# Shaping an antibody interface around a lysine of a DUF2513 protein

A lysine on the target sits where the two antibody chains meet, within reach of side chains from both. It belongs to a DUF2513 domain-containing protein from Rhodobacterales, and the binder is an antibody Fv.

Target sequence: MKRSLDLIREILIAIEDYEPERISSLQTLSPKDFSGTEAENYHHIKMLRDAGLIDLAGQPLLSGDFPISGMTMSGHDFLDAIRDQGVWDKTKNRLSKAGGWTLDLVLAVAKEELKRRLGLGLQDL

Starting design: VH: QVQLVQSGAEVKKPGASVKVSCKASGYISNLNAAHWVRQAPGQGLEWMGRILPALGTAKYAPRLQDRVTMTRDTSTSTVYMELSSLRSEDTAVYYCARDIPEGPMAYWGQGTTVTVSS VL: DVVMTQSPLSLPVTLGQPASISCKSSQSLANPFGVSMLHWFQQRPGQSPRRLIYKVSNRSSGVPDRFSGSGSGTDFTLKISRVEAEDVGVYYCMQDRYDPETFGQGTRLEIK

This is the structural model for those sequences.
Amino acid sequence: MKRSLDLIREILIAIEDYEPERISSLQTLSPKDFSGTEAENYHHIKMLRDAGLIDLAGQPLLSGDFPISGMTMSGHDFLDAIRDQGVWDKTKNRLSKAGGWTLDLVLAVAKEELKRRLGLGLQDL
Amino acid sequence: QVQLVQSGAEVKKPGASVKVSCKASGYISNLNAAHWVRQAPGQGLEWMGRILPALGTAKYAPRLQDRVTMTRDTSTSTVYMELSSLRSEDTAVYYCARDIPEGPMAYWGQGTTVTVSS
Amino acid sequence: DVVMTQSPLSLPVTLGQPASISCKSSQSLANPFGVSMLHWFQQRPGQSPRRLIYKVSNRSSGVPDRFSGSGSGTDFTLKISRVEAEDVGVYYCMQDRYDPETFGQGTRLEIK
């Protein structure tokens, strides 16, 4: 199953709206509601859990839905680095030249691009 | 516990557009999709599409995708359906419905009657 | 599109007697985990639809146990063990295994 950077970002954005203080019952992510195929979406959610970016409340249900506990601190930090579309587009362009990626490499490149944009906006000559 | 309240009845002329709202009273997660389903007089139920409020992305029935737009405002727990280029056959009751984790369309709005007449 | 075919389309029933409604899909509704994504809705006269049964056989909250669902793959059945006056209305099966989501044409249950 090929990994998709855009799908990873999409799933994290969706989870960011999760509000645990307001929840009196279990909430789920449904693989059918994301841009990939159901199988792609299912496996990307598992990858994000395994990478420690999201917390799941248990095993996937037989419906294929994932009970969710929320985003981890590492997940929030990762999303903060890639949320801006301009930063994200340039991050993807740089990663495509590298021929492959890891989540750590994505984060490092995104942070570098974010610093560059803030520097350009703050450091007018 | 959750109640879906829809906007009031509308009378429209052919070629116009209509926008129907559906507000949730009580908590329902933005990770649970919202659907729009319509029912012409004396007819069955027709699925129009669904929106995932967390992303604002929608999937539409192919018959309607050129004319329907679904949006949401998460700050007011409201979803919207807009149908453009109205025809007399669009005369129907329009329902919103919301998923919960165990299954689809657990909550339904009271319906909004849209009448398209020349 | 998945076609959902209900039979009968009109179902007159004597109070206290059982009722059975068939729903057949044009293709299997089973997801990769073996769960059939088939649901039943009731619409009483002048009311919004109400979900009765989800995923073939699970009763929604507040639905009496005289309602039961069964089936798998392409063939599904809704049963009412003893029809009561409040059961009058139209019953729809619906699938959400595939987009677009589709309903059966409805079965009108009436008391004779």
């Amino acid at each position: 199953m090929k990994r998709s950077l855009d799908l990873i970002r999409e799933i994290l954005i969706a989870i960011e709206d999760y509000e645990p203080e307001r929840i009196s019952s279990l909430q789920t992510l449904s693989p059918k509601d994301f841009s990939g195929t159901e199988a792609e979406n299912y496996h990307h959610i598992k990858m994000l859990r395994d990478a420690g970016l999201i917390d799941l409340a248990g095993q996937p249900l037989l419906s294929g839905d994932f009970p969710i506990s929320g985003m981890t601190m590492s997940g929030h930090d990762f999303l903060d680095a890639i949320r801006d579309q301009g930063v994200w587009d340039k991050t993807k362009n740089r990663l495509s030249k590298a021929g492959g990626w890891t989540l750590d490499l994505v984060l490092a490149v995104a942070k570098e691009e974010l610093k560059r944009r803030l520097g350009l906006g703050l450091q007018d000559l | 516990q959750v109640q879906l309240v829809q906007s009031g009845a509308e009378v429209k002329k052919p070629g116009a557009s209509v926008k129907v709202s559906c507000k949730a009273s009580g908590y329902i997660s933005n990770l649970n999709a919202a659907h729009w389903v319509r029912q012409a007089p004396g007819q069955g139920l027709e699925w129009m599409g669904r929106i995932l409020p967390a992303l604002g992305t929608a999937k539409y029935a192919p018959r309607l995708q050129d004319r329907v737009t679904m949006t949401r405002d998460t700050s007011t727990s409201t979803v919207y359906m807009e149908l453009s280029s109205l025809r007399s056959e669009d005369t129907a009751v329009y329902y919103c419905a919301r998923d919960i984790p165990e299954g689809p369309m657990a909550y339904w709005g009271q319906g909004t009657t849209v009448t398209v007449s020349s | 599109d998945v076609v959902m075919t209900q039979s009968p389309l009109s179902l007159p029933v004597t109070l206290g007697q059982p009722a059975s409604i068939s729903c057949k899909s044009s293709q299997s509704l089973a997801n990769p985990f073996g769960v059939s994504m088939l649901h039943w809705f009731q619409q009483r006269p002048g009311q919004s639809p109400r979900r009765l049964i989800y995923k073939v056989s699970n009763r929604s909250s507040g639905v009496p146990d005289r309602f039961s669902g069964s089936g798998s793959g392409t063939d599904f059945t809704l049963k009412i063990s003893r029809v009561e006056a409040e059961d009058v209305g139209v019953y729809y099966c619906m699938q959400d295994r595939y987009d677009p989501e589709t309903f059966g044409q409805g079965t009108r249950l009436e008391i004779k």

Residues are numbered sequentially along each chain, not by an antibody scheme, which makes this lysine target Lys32. The heavy chain covers its neighbours Asp33 and Phe34, the preceding target loop and the helix around target Ala14. The light chain reaches target Glu38, Tyr42 and the loop around Leu62.

All structures and effects on binding here come from computation, not experiment. Each mutant is built on the best design so far, called the reference, and compared with it.

## Heavy p.Asn32Gln

Heavy Asn32, in CDR-H1, only grazes target Gln27. Under p.Asn32Gln, predicted affinity for the target goes up, and this mutant becomes the reference. The glutamine hydrogen-bonds to both the side chain and the backbone of target Thr28. Its extra methylene probably brings the amide within reach of these partners.

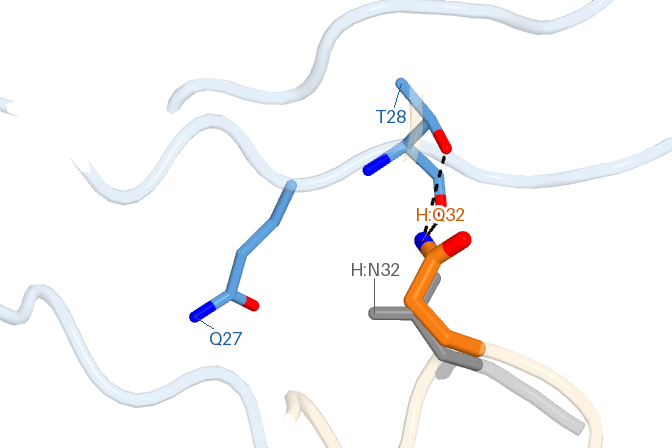
Heavy p.Asn32Gln beside target Gln27 and Thr28, with the old side chain gray, the new one orange and target residues blue. Here and below, any dashes link polar atoms that lie close in one sampled model; a bond that most other predictions lack is treated as absent in the text.

## Light p.Val35Phe

Light Val35, in CDR-L1, rests against target Leu62. Provided p.Val35Phe is present, the binder's hold is expected to loosen, so valine stays. The ring touches target Leu62 and Ser63, but despite some gains elsewhere, light Asn31 loses its hydrogen bond to the Leu62 backbone and some heavy-chain packing disappears. The added bulk may shift the fit.

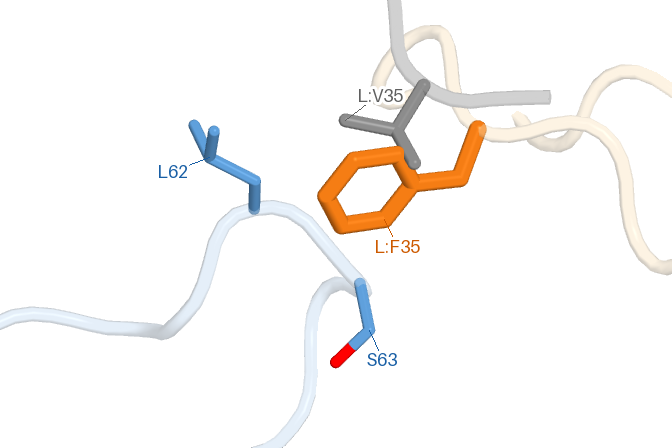
Light p.Val35Phe beside target Leu62 and Ser63.

## Heavy p.Leu55Ile

Heavy Leu55, in CDR-H2, nestles among target Glu10, Ile13, Ala14 and Phe34. As long as p.Leu55Ile is included, the binder is predicted to outbind the reference, and the change is kept. Isoleucine meets the same residues, while heavy Thr57 gains contact with target Ser35. Branching nearer the backbone may suit this largely nonpolar patch better.

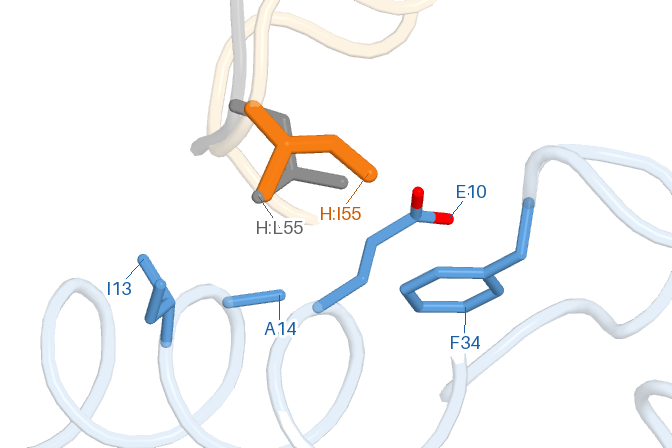
Heavy p.Leu55Ile among target Glu10, Ile13, Ala14 and Phe34.

## Heavy p.Ile55Asp

Heavy Ile55 now occupies that same patch. Under p.Ile55Asp, computed affinity drops sharply, and isoleucine remains. The mutant cannot be placed reliably on the target, so its contacts are unknown. A plausible cause is the cost of burying a carboxylate against nonpolar side chains, close to the negative target Glu10.

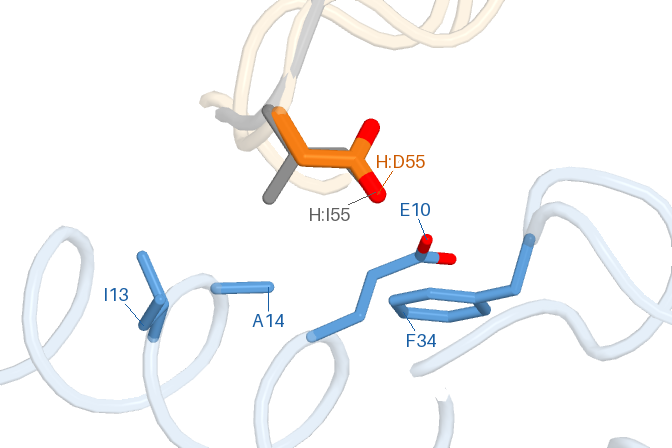
Heavy p.Ile55Asp laid onto the earlier design's pose, with target Glu10, Ile13, Ala14 and Phe34.

## Light p.Phe33Leu

Light Phe33, in CDR-L1, lies against target Tyr42, Leu62 and Gly64. Provided p.Phe33Leu is present, the modelled hold stays about the same, and the reference is unchanged. Leucine keeps only the contact with target Leu62, which suggests that the ring's other contacts contribute little.

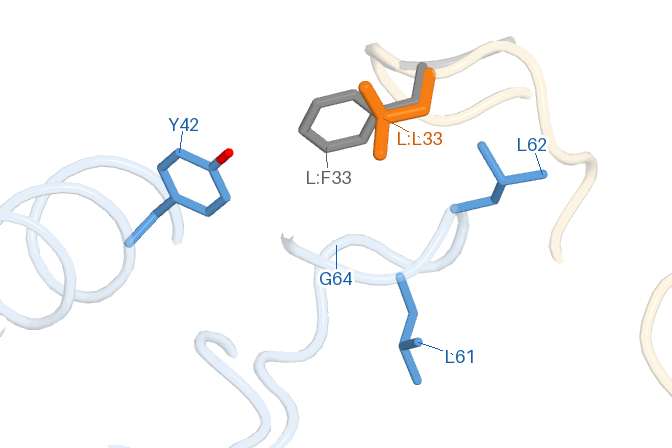
Light p.Phe33Leu with target Tyr42, Leu61, Leu62 and Gly64.

## Heavy p.Gln32His

Heavy Gln32 hydrogen-bonds to the side chain and backbone of target Thr28. As long as p.Gln32His is included, the binder is expected to underperform the reference, so glutamine stays. Histidine bonds to target Gln27 instead. Its rigid ring apparently cannot reproduce the flexible amide's pairing with the threonine.

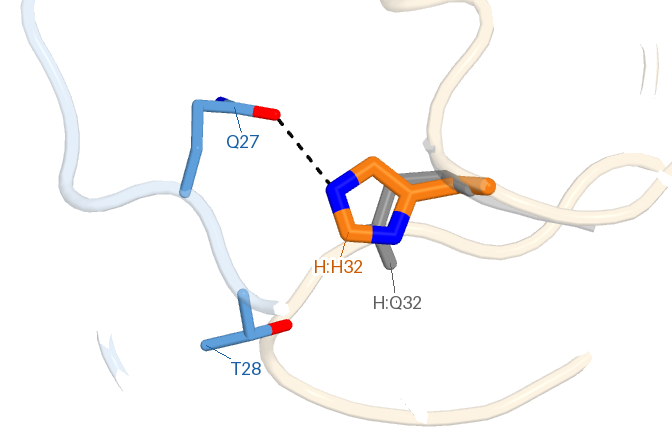
Heavy p.Gln32His beside target Gln27 and Thr28.

## Light p.Glu101Tyr

Light Glu101, in CDR-L3, forms a salt bridge with target Lys32 in the starting design but only brushes it in the reference. Under p.Glu101Tyr, predicted affinity rises, and this mutant becomes the reference. Tyrosine also makes only glancing contact with the lysine, so the contacts do not explain the gain.

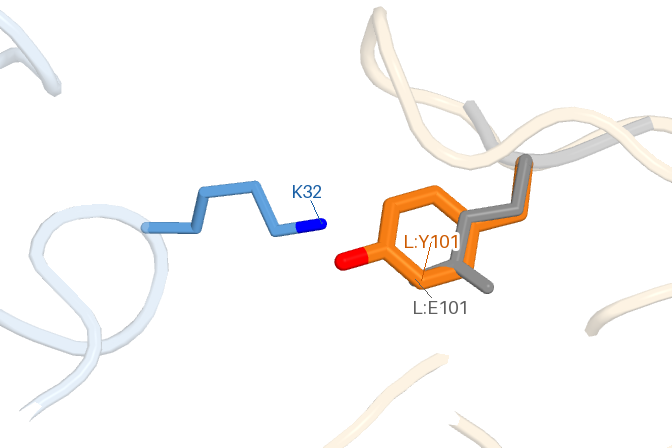
Light p.Glu101Tyr beside target Lys32.

## Light p.Tyr101Lys

Light Tyr101 sits at the fringe of target Lys32. Provided p.Tyr101Lys is present, the hold is predicted to loosen, and tyrosine is retained. The new side chain scarcely meets target Lys32, which loses its salt bridge with light Asp96 and its backbone hydrogen bond with heavy Lys59. A second positive charge nearby may unsettle the target lysine.

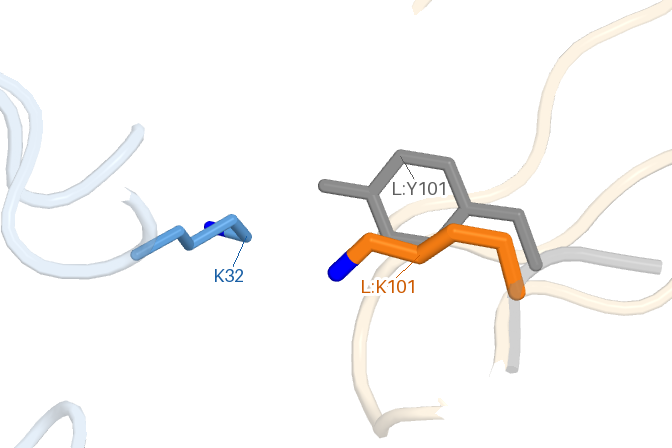
Light p.Tyr101Lys beside target Lys32.

## Heavy p.Arg50Asp

Heavy Arg50, in CDR-H2, forms a salt bridge with target Asp33 and hydrogen-bonds to the backbone of target Lys32. As long as p.Arg50Asp is included, the binder is predicted to fall far short of the reference, so arginine stays. No trustworthy bound arrangement emerges. Reversing the charge probably turns attraction to target Asp33 into repulsion, besides removing a hydrogen-bond donor.

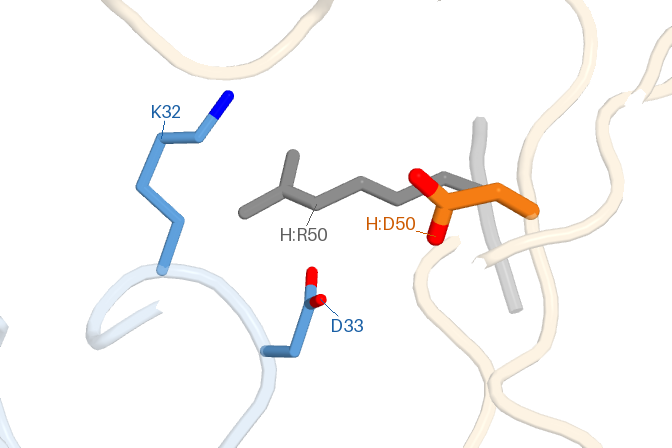
Heavy p.Arg50Asp with target Lys32 and Asp33.

## Heavy p.Lys59Val

Heavy Lys59, also in CDR-H2, donates hydrogen bonds to the target backbone at Lys32 and Phe34. Under p.Lys59Val, computed affinity falls steeply, and the change is dropped. Valine makes no lasting target contact, and heavy Thr57 parts from target Ser35. The likely cause is loss of the long arm and amino group that reach the backbone carbonyls.

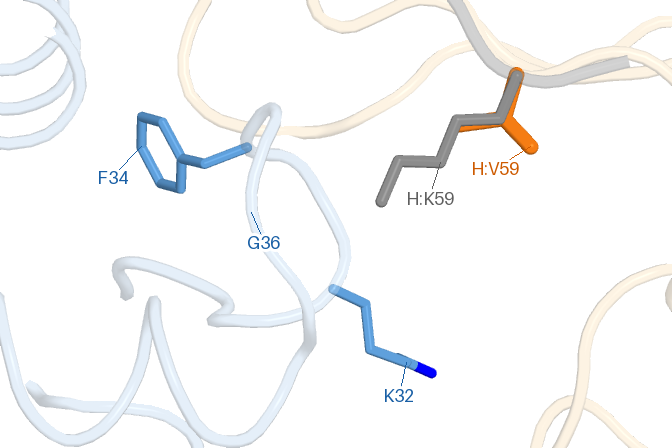
Heavy p.Lys59Val with target Lys32, Phe34 and Gly36.

## Heavy p.Lys59Leu

The reference still has heavy Lys59 bonded to the backbone of target Lys32 and Phe34. Provided p.Lys59Leu is present, the hold is expected to loosen greatly, so lysine stays. Leucine finds no stable partner, and new contacts elsewhere, including a hydrogen bond from heavy Tyr27 to target Gln27, do not compensate. A longer hydrocarbon seems no substitute for the amino group.

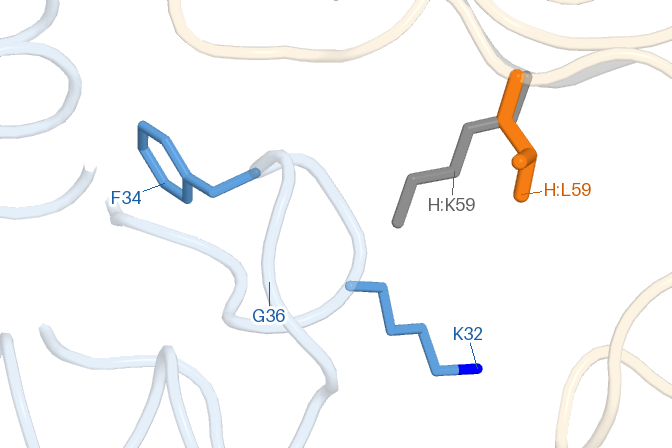
Heavy p.Lys59Leu with target Lys32, Phe34 and Gly36.

## Light p.Asn31Leu

Light Asn31, in CDR-L1, hydrogen-bonds to the backbone of target Leu62 and Ser63. As long as p.Asn31Leu is included, the binder is predicted to trail the reference, and asparagine remains. Leucine leans on target Ser63, while light Phe33 loses touch with target Tyr42 and Gly64. Although light Tyr101 gains a hydrogen bond to target Lys32, losing the amide's backbone bonds probably costs more.

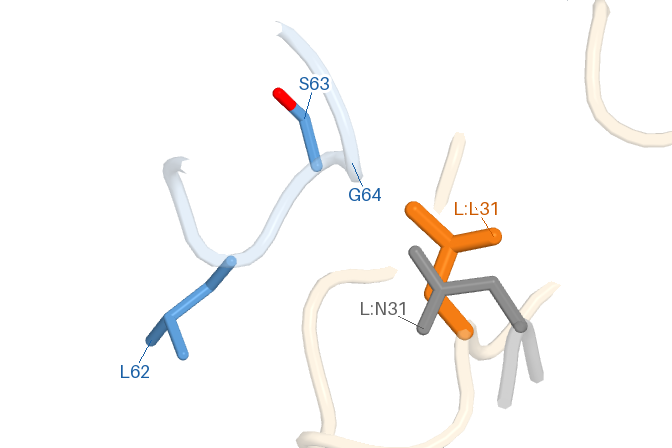
Light p.Asn31Leu beside target Leu62, Ser63 and Gly64.

## Light p.Phe33Asp

Light Phe33 again spans target Tyr42, Leu62 and Gly64 in the reference. Under p.Phe33Asp, predicted affinity holds roughly steady, and phenylalanine stays. Aspartate merely skims target Leu61 and Leu62. Since leucine is tolerated too, this position appears to add little, however well seated the ring looks.

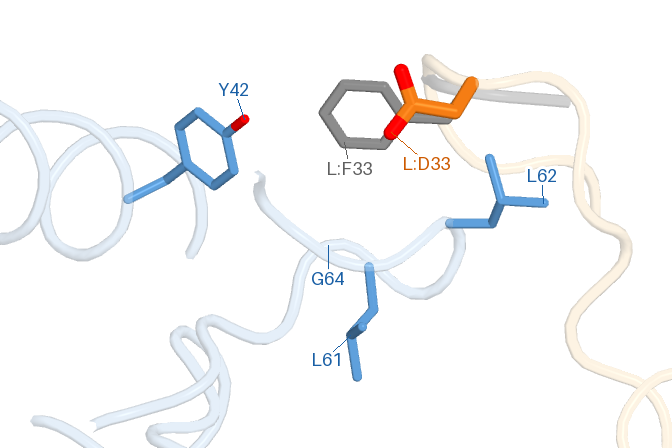
Light p.Phe33Asp with target Tyr42, Leu61, Leu62 and Gly64.

## Heavy p.Arg50Lys

Heavy Arg50 pairs with target Asp33 and bonds to the backbone of target Lys32. Provided p.Arg50Lys is present, the modelled hold is essentially unchanged, and the reference keeps arginine. Lysine preserves both interactions. Set beside the aspartate mutant, this suggests that a positive hydrogen-bond donor matters more than arginine's particular shape.

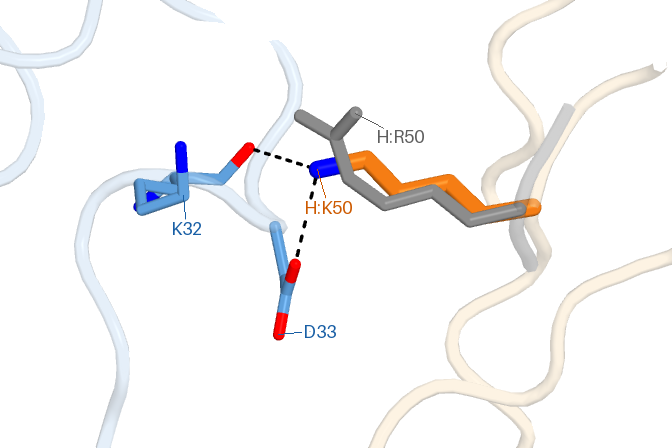
Heavy p.Arg50Lys with target Lys32 and Asp33.

## Heavy p.Leu52Ile

Heavy Leu52, in CDR-H2, presses against target Asp33 and Phe34. As long as p.Leu52Ile is included, the binder is expected to lag far behind the reference, so leucine stays. Isoleucine keeps the Asp33 contact but loses Phe34, and heavy Ala54 moves from target Ala14 to Asp17. Branching near the backbone may displace the loop here, although the same swap helps at heavy position 55.

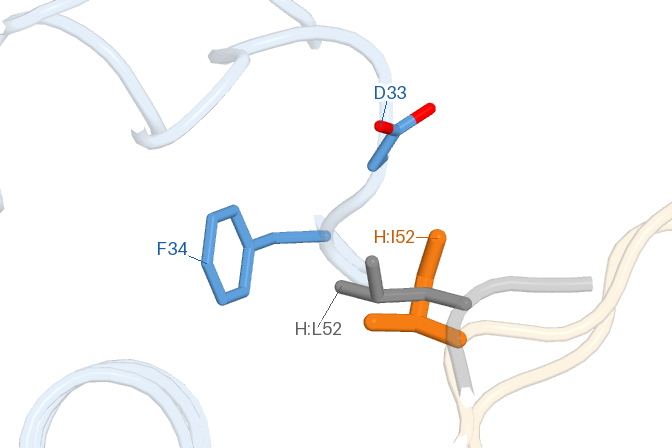
Heavy p.Leu52Ile beside target Asp33 and Phe34.

## Heavy p.Leu31Asp

Heavy Leu31, in CDR-H1, tucks against target Ala14 and Leu29. Under p.Leu31Asp, predicted affinity drops markedly, and leucine is retained. The modelled complex is too uncertain to assign contacts. Aspartate would presumably give up its surrounding water without finding a polar partner on this hydrophobic surface.

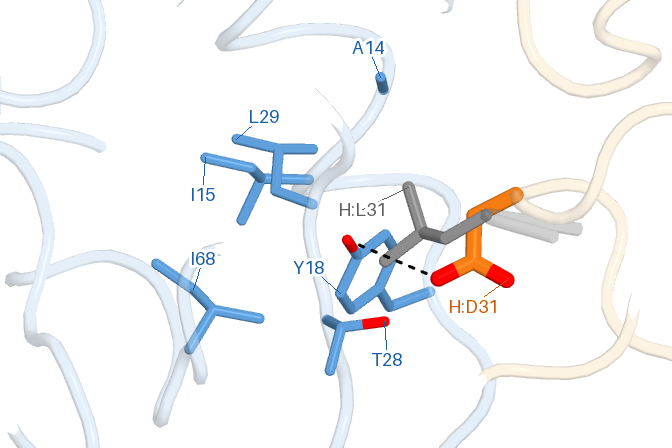
Heavy p.Leu31Asp with target Ala14, Ile15, Tyr18, Thr28, Leu29 and Ile68.

## The resulting design

The best design overall carries heavy p.Asn32Gln/p.Leu55Ile and light p.Glu101Tyr. It is predicted to bind far better than the starting design, with moderate confidence in its modelled interface.

Final design: VH: QVQLVQSGAEVKKPGASVKVSCKASGYISNLQAAHWVRQAPGQGLEWMGRILPAIGTAKYAPRLQDRVTMTRDTSTSTVYMELSSLRSEDTAVYYCARDIPEGPMAYWGQGTTVTVSS VL: DVVMTQSPLSLPVTLGQPASISCKSSQSLANPFGVSMLHWFQQRPGQSPRRLIYKVSNRSSGVPDRFSGSGSGTDFTLKISRVEAEDVGVYYCMQDRYDPYTFGQGTRLEIK

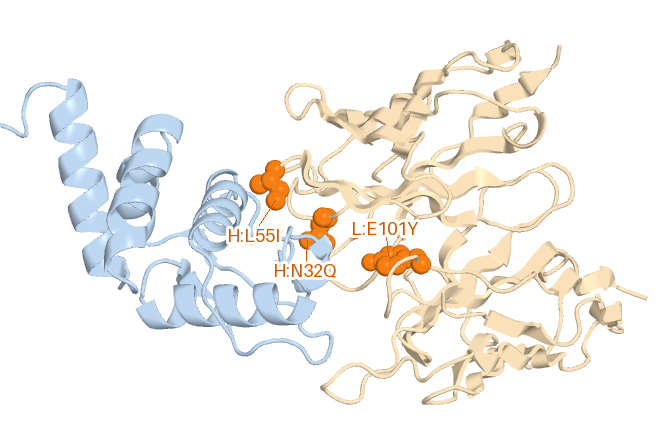
The whole final complex, with the target pale blue, the binder pale orange and side chains that differ from the start as orange spheres.

## What this target wants from a binder

The predictions favor an interface carried mainly by the heavy chain. Leu31, Leu52 and Ile55 supply nonpolar packing around target Ala14, Leu29 and Phe34, and shape matters: leucine is preferred at 52 and isoleucine at 55. Around target Lys32 and Asp33, they favor long, positive donors, with arginine or lysine at heavy 50 and lysine at heavy 59.

Amides are favored against the target's loops, with heavy Gln32 facing Thr28 and light Asn31 facing the backbone of Leu62 and Ser63. Tyrosine is the preferred residue of those tried at light 101, for unclear reasons, while light 33 accepts quite different side chains.

The predictions disfavor aspartate at heavy 31, 50 or 55, aliphatic replacements for heavy Lys59 or light Asn31, histidine at heavy 32, a bulky ring at light 35, and a positive charge at light 101 beside target Lys32.